Mutational analysis of a minibinder against a bacterial ferredoxin

The target was the ferredoxin subunit of bacterial anthranilate 1,2-dioxygenase.

Target sequence: MNWTRIASTDQVDDDSAIAVTIGQAQLALYKCDGEYFLSDGVCTHGHAMLAEGYVEDGCVECPLHQARFNLRTGEPECAPATAPIRVYPVRVEDGAVFAQLEG

Starting binder sequence: GEEERERFRAKLELQYYALRAAFRDAHARGMPFSDYVRENAARIEARGVSDVDALLAVAEEQERRYGGSSDPDEARFHLFRGLLRLLVAMIRE

Predicted structure:
Amino acid sequence: MNWTRIASTDQVDDDSAIAVTIGQAQLALYKCDGEYFLSDGVCTHGHAMLAEGYVEDGCVECPLHQARFNLRTGEPECAPATAPIRVYPVRVEDGAVFAQLEG
Amino acid sequence: GEEERERFRAKLELQYYALRAAFRDAHARGMPFSDYVRENAARIEARGVSDVDALLAVAEEQERRYGGSSDPDEARFHLFRGLLRLLVAMIRE
Repeated sequence: MNWTRIASTDQVDDDSAIAVTIGQAQLALYKCDGEYFLSDGVCTHGHAMLAEGYVEDGCVECPLHQARFNLRTGEPECAPATAPIRVYPVRVEDGAVFAQLEG
Repeated sequence: GEEERERFRAKLELQYYALRAAFRDAHARGMPFSDYVRENAARIEARGVSDVDALLAVAEEQERRYGGSSDPDEARFHLFRGLLRLLVAMIRE
């Protein structure tokens, strides 16, 4: 399968996220408890950047509506939850995070 | 170390949820957040936000900067993002 390099593992701090652009894809890369996750970077409204949200316990809360999403599955955790966010498989190799971005 | 990170997380968690509750309540009441903070300062402080005056200043600045946006969701996003950044900065000091 196609694995695309997203970032170095040291570009994101624990319990945090950064915005990453790969080609035309706007993404959010998260680190939580030493594990890395990747999702689409823009929430359903096109202006909310998930990388600016609150990261805790393997979840992110969107800064627009404070909706909570599970970073492993993309599924909303509670109200005012909306549709799930897209998440991507990731792996760490040689100090870098790789992901499968195929749609 | 680990103890310091856990203390930081605990302080952030407390203030984040206090902020989120206030932000949601202001929205439900149809109030600009700065007005809500002025009317509820003592309650917000009692729930754990350590510097409500700083919170108010950020709210006023973000509302002034983005309040004329043609997209109210964009203005709301920038407001909450600014408030969250302030909380992180206050806790790290």

All structures and binding effects are model predictions, and experiments might show otherwise.

1. Carrying R20K/E74R, the design was predicted to bind more weakly than the starting sequence, which remained the current lead. The mutations shortened a basic side chain on binder helix 1 and reversed a charge on helix 4. Neither design could be placed reliably on the target, so contacts offered no explanation.

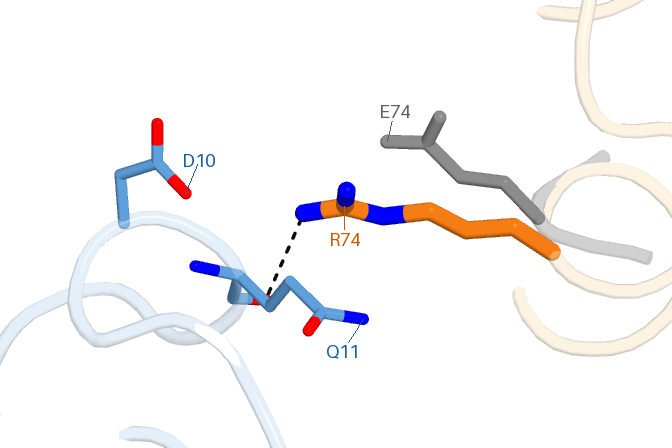
E74R near target D10 and Q11, with the old binder overlaid on the new pose (old side chain gray, new orange, target residues blue). Dashes in these pictures mark polar contacts in a single prediction; the discussion ignores those that don't recur across predictions.

2. The Y16Q/L84H variant looked, in the predictions, like a worse binder than the current lead. An aromatic residue on helix 1 and an aliphatic one on helix 4 both became more polar, but the binding mode remained uncertain and the cause unclear.

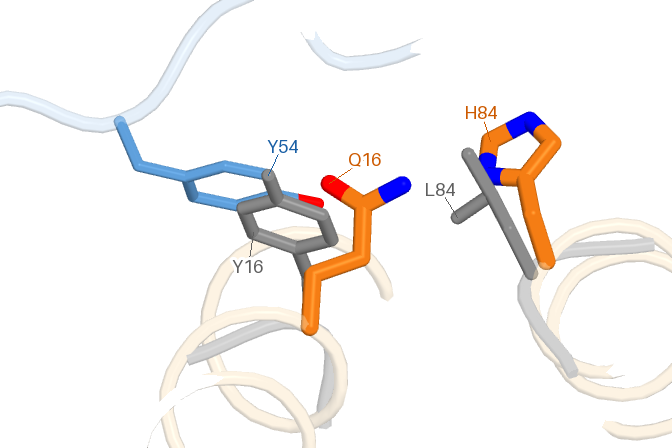
Y16Q/L84H near target Y54, with the old binder overlaid on the new pose.

3. In the E13R/R24Q variant, the binder's modelled hold on the target was far stronger, and it became the current lead. A well-defined complex emerged, with R13 on helix 1 forming salt bridges to target E56 and D57, while Q24 only grazed target H65 and Q66. The original glutamate would plausibly have been repelled by that acidic pair, although neither mutation was tested alone.

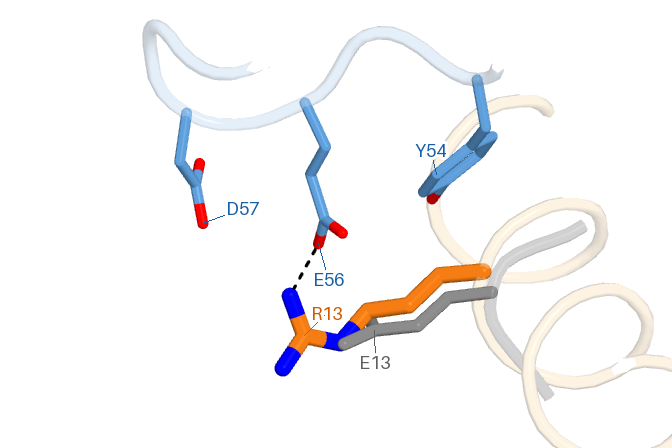
E13R with target Y54, E56 and D57.

4. For the R13I/F23E variant, the computed strength of binding shrank sharply, and no reliable pose remained. In the current lead, R13 paired with target E56 and D57, and F23 rested against target Q66. Removing a positive charge and adding a negative one probably suited this acidic surface poorly.

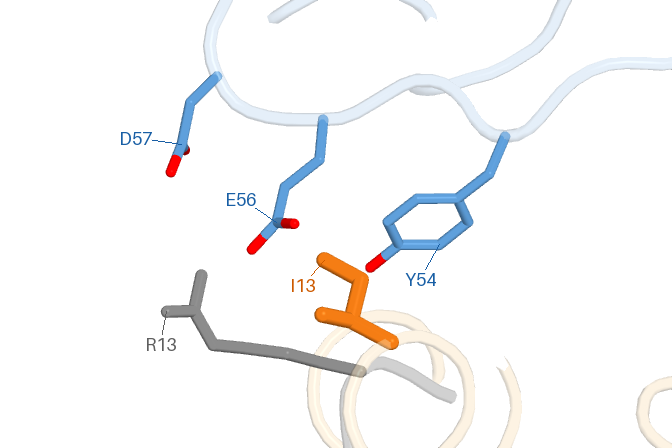
R13I overlaid on the earlier pose, with target Y54, E56 and D57.

5. The R13F/F80L variant's predicted affinity was far lower than that of the current lead, and its placement was uncertain. Phenylalanine could not form the salt bridges of binder R13, while leucine removed the helix 4 ring that had lain against target P63 and Q66. Either loss may have mattered.

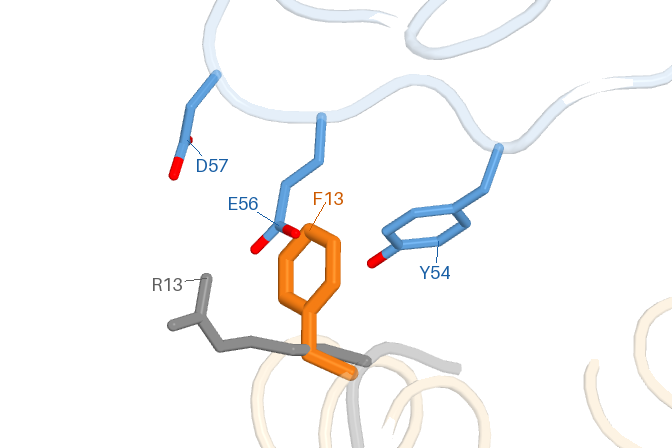
R13F overlaid on the earlier pose, with target Y54, E56 and D57.

6. Carrying R13V/Y16I, the design was expected to bind far more weakly than the current lead. Binder Y16 had packed against target Y54 and E61 and hydrogen-bonded to the latter. The two branched, nonpolar replacements could supply neither that bond nor the arginine's charge, and the pose became unreliable.

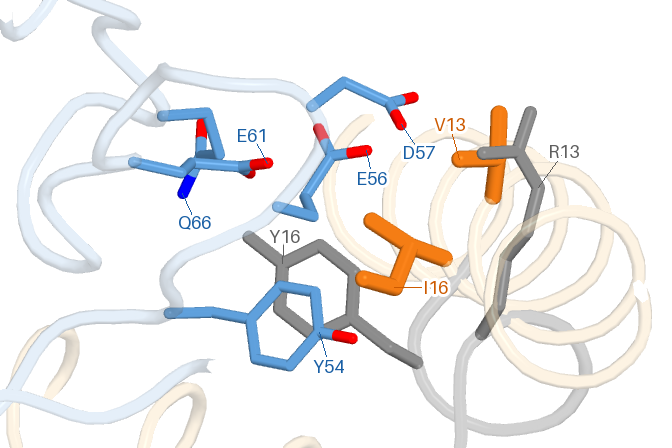
R13V/Y16I with target Y54, E56, D57 and E61.

7. The F77Y/R81V variant looked like a better binder in the model and became the current lead. On helix 4, Y77 kept the ring's contacts with target A48, M49 and P63, gave up E52, and added a hydrogen bond to the M49 backbone. V81 touched target E52, as the arginine had, and also P63, while binder F23 loosened from target Q66. The new bond, the added nonpolar packing or both could account for the gain.

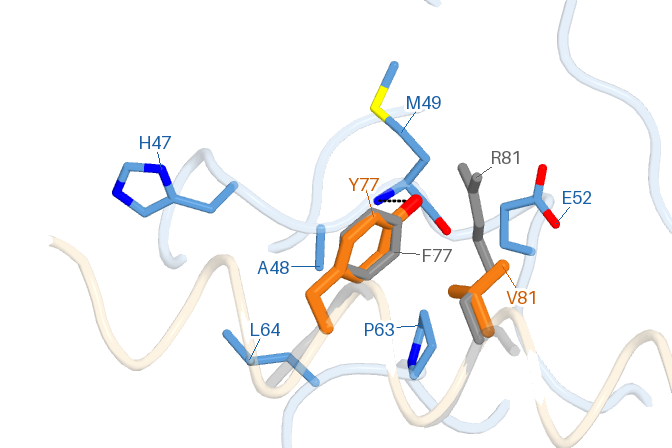
F77Y/R81V with target A48, M49, E52 and P63.

8. In the Y16H/R85N variant, the predicted hold on the target was much weaker. H16 still met target Y54 and hydrogen-bonded to E61 but no longer packed against E61, and N85 lost the helix 4 salt bridge to target E52. Binder Y17 also lost its hydrogen bonds to target E56 and R68. New contacts with target Q66 apparently did not compensate.

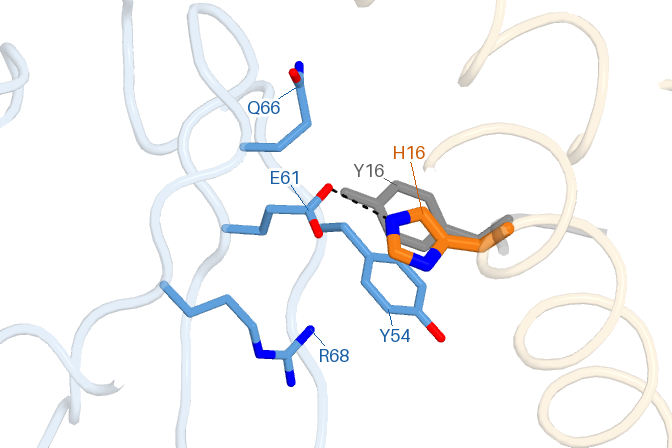
Y16H with target Y54, E61, Q66 and R68.

9. For the D73I/L84M variant, the modelled strength of binding declined. On helix 4, I73 reached target H47 in addition to L64, whereas M84 kept target Y54 but lost G53. Binder R13 also lost its salt bridge to target D57, and these losses may have outweighed the extra packing.

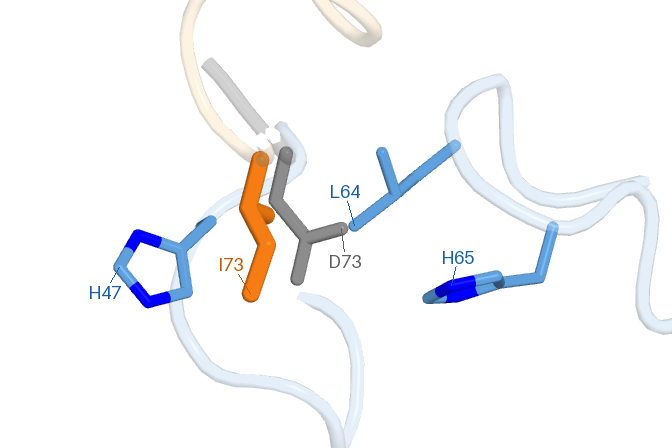
D73I with target H47, L64 and H65.

10. The R9M/R92K variant's computed affinity was about the same as that of the current lead, which was retained. M9 stayed against target D15 without the arginine's salt bridges to D14 and D15, and K92 lost a marginal contact with target D13. New contacts from binder R5 to target D14 and from binder D71 to target H47 may have offset these changes.

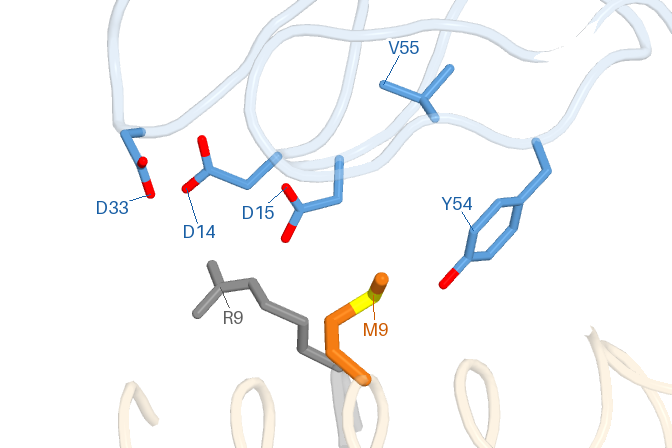
R9M with target D14, D15 and D33.

11. Carrying Q24F/Y77F, the design was predicted to be a weaker binder than the current lead. F24 packed against target Q66, which glutamine had only brushed. F77 added contacts with target H47 and E52 but lost the hydrogen bond to the M49 backbone. This suggested that the hydroxyl was worth more than the added packing, though a cost from F24 could not be excluded.

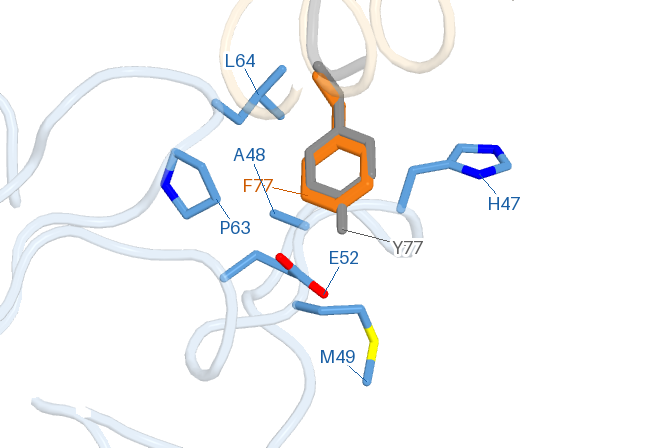
Y77F with target H47, A48, M49, E52 and P63.

12. The R76H/L84I variant looked like a far worse binder in the model. On helix 4, H76 preserved the packing and backbone hydrogen bond with target L64 but lost H65. I84 left target G53 and Y54 and only skimmed E52 and P63, suggesting that shape mattered here as well as hydrophobicity.

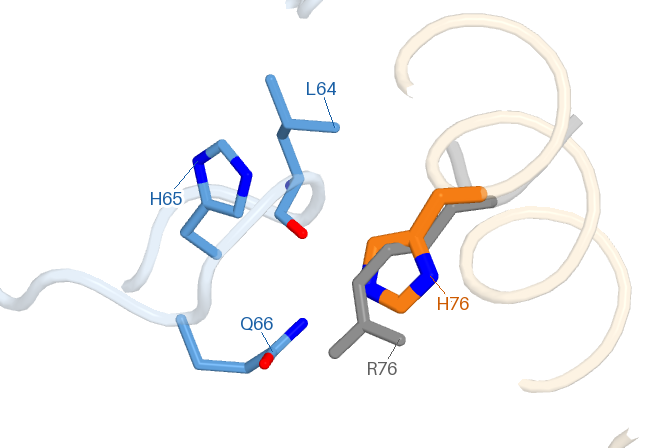
R76H with target L64, H65 and Q66.

13. In the R76K/V81F variant, the computed hold on the target was far weaker. K76 lost the hydrogen bond to the target L64 backbone, and F81 kept target E52 but lost P63. Binder Y77 gained a hydrogen bond to target E52, but binder Y77, L84 and R85 lost their respective interactions with target M49, Y54 and E52. The bulky ring may have unseated helix 4.

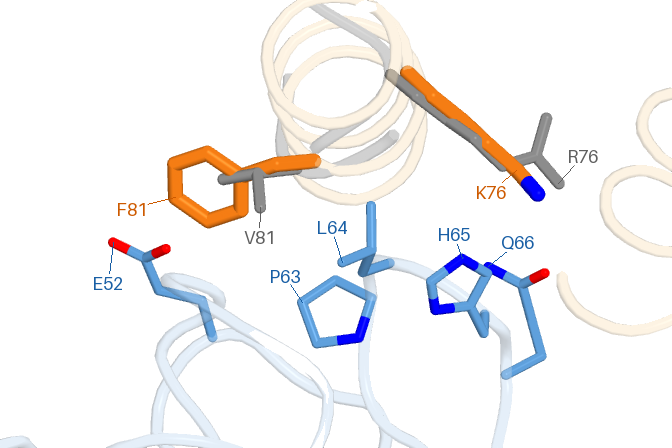
R76K/V81F with target E52, P63, L64 and H65.

14. For the Y16L/A28R variant, the predicted strength of binding fell steeply, leaving no dependable pose. Leucine lacked the ring and hydroxyl with which binder Y16 had engaged target Y54 and E61. Because A28, further along helix 1, had made no stable target contact, loss of the tyrosine was the likelier cause.

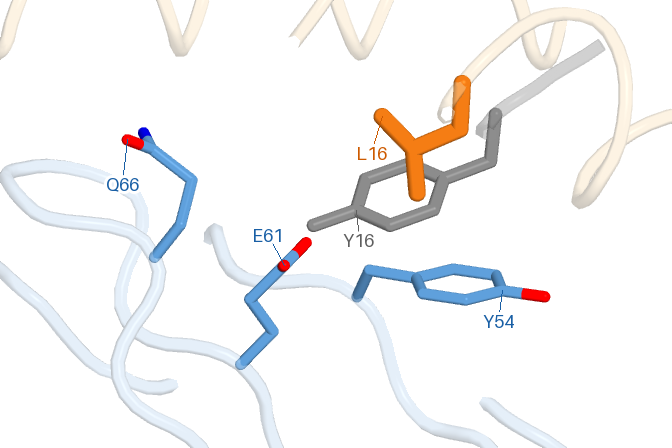
Y16L with target Y54, E61 and Q66.

15. The Y16L/D73R variant's expected affinity was far below that of the current lead, and the complex was again poorly defined. Arginine replaced a short acidic side chain that had lain against target L64. That may have contributed, but the mutation shared with step 14 again pointed to binder Y16.

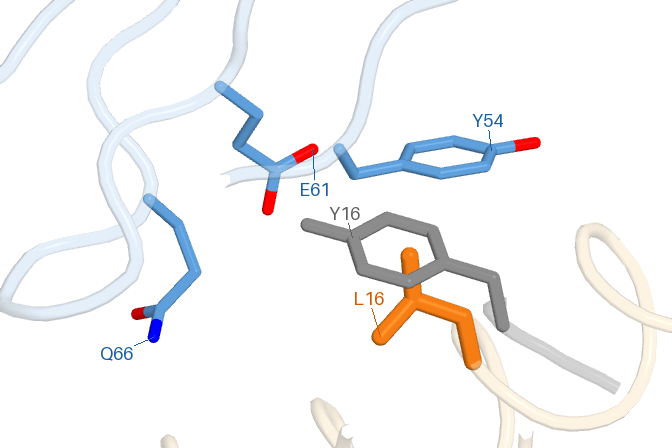
Y16L beside target Y54, E61 and Q66.

16. Carrying F23V/R92Q, the design was modelled as a weaker binder than the current lead. Faint contacts with target Q66 and D13, respectively, disappeared. Elsewhere, binder R76 and Y77 lost packing against target L64 and M49, while contacts formed with target D33, E61 and H65. These mixed changes gave no clear explanation.

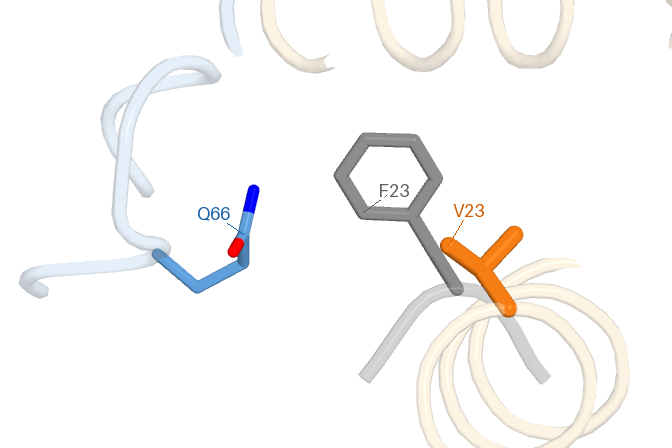
F23V with target Q66.

17. The R9H/L12Q variant looked, by prediction, like a much worse binder. On helix 1, H9 exchanged salt bridges to target D14 and D15 for a hydrogen bond to D15, and Q12 still touched target Y54. Since the charge of binder R9 had been dispensable in step 10, placing a polar amide against the target's ring was a plausible cause, though histidine may have had its own cost.

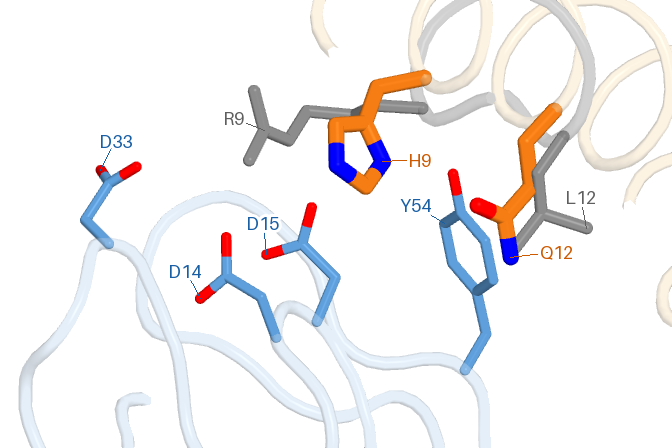
R9H/L12Q with target D14, D15, D33 and Y54.

18. In the Y16Q/R20L variant, the modelled hold on the target was far weaker, and the binder could not be placed with confidence. R20 had formed a salt bridge with target E61 and packed against Q66. Because Y16 had also bonded to target E61, that carboxylate probably lost both partners.

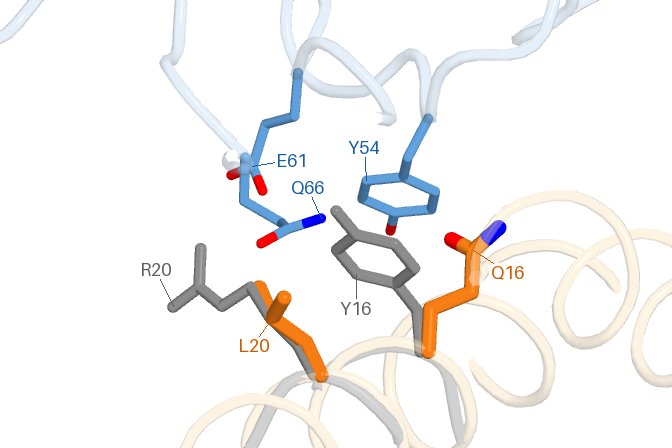
Y16Q/R20L overlaid on the earlier pose, with target Y54, E61 and Q66.

19. For the R20K/I91A variant, the predicted strength of binding grew, and it became the current lead. K20 kept the arginine's interactions with target E61 and Q66, and position 91 on helix 4 made no stable target contact before or after. Binder R5 gained packing against target D14, and binder R9 a salt bridge to target D33. These may have helped, but contacts at the mutated sites did not explain the gain.

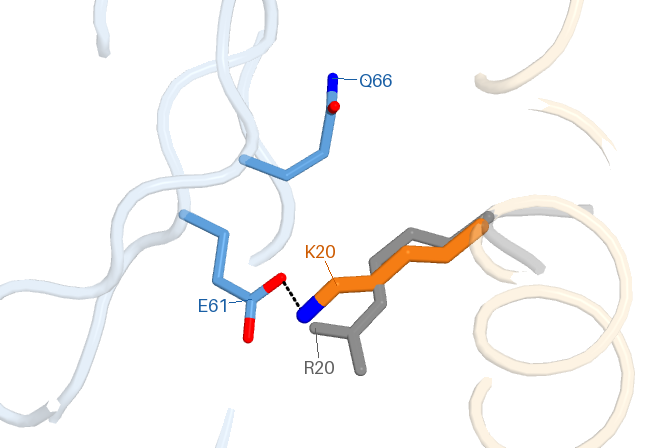
R20K with target E61 and Q66.

The best design overall came from step 19. It carried E13R/R20K/R24Q/F77Y/R81V/I91A and was predicted to bind far better than the start, through a confidently modelled interface.

Final binder sequence: GEEERERFRAKLRLQYYALKAAFQDAHARGMPFSDYVRENAARIEARGVSDVDALLAVAEEQERRYGGSSDPDEARYHLFVGLLRLLVAMARE

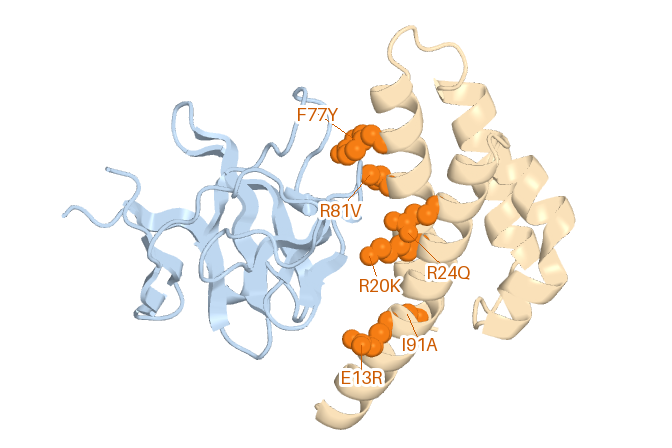
The final complex, with the target pale blue, the binder pale orange and side chains that differ from the start as orange spheres.

The predictions favor a binder that meets this target's acidic residues with positive charge and its nonpolar patches with closely fitting side chains. On helix 1, that means arginine at 13 for target E56 and D57, lysine or arginine at 20 for target E61, leucine at 12 and tyrosine at 16 against target Y54, and tyrosine at 17 for target E56 and R68. On helix 4, they favor R76 and Y77 for hydrogen bonds to the target backbone, F80 and a compact V81 against target P63, L84 over target G53 and Y54, and R85 opposite target E52.

The changes to avoid are acidic or nonpolar residues at binder position 13, replacement of Y16 or L84, polarity at 12 and a bulky ring at 81. Because mutations were made in pairs, these preferences remain inferences, best supported at positions 13 and 16.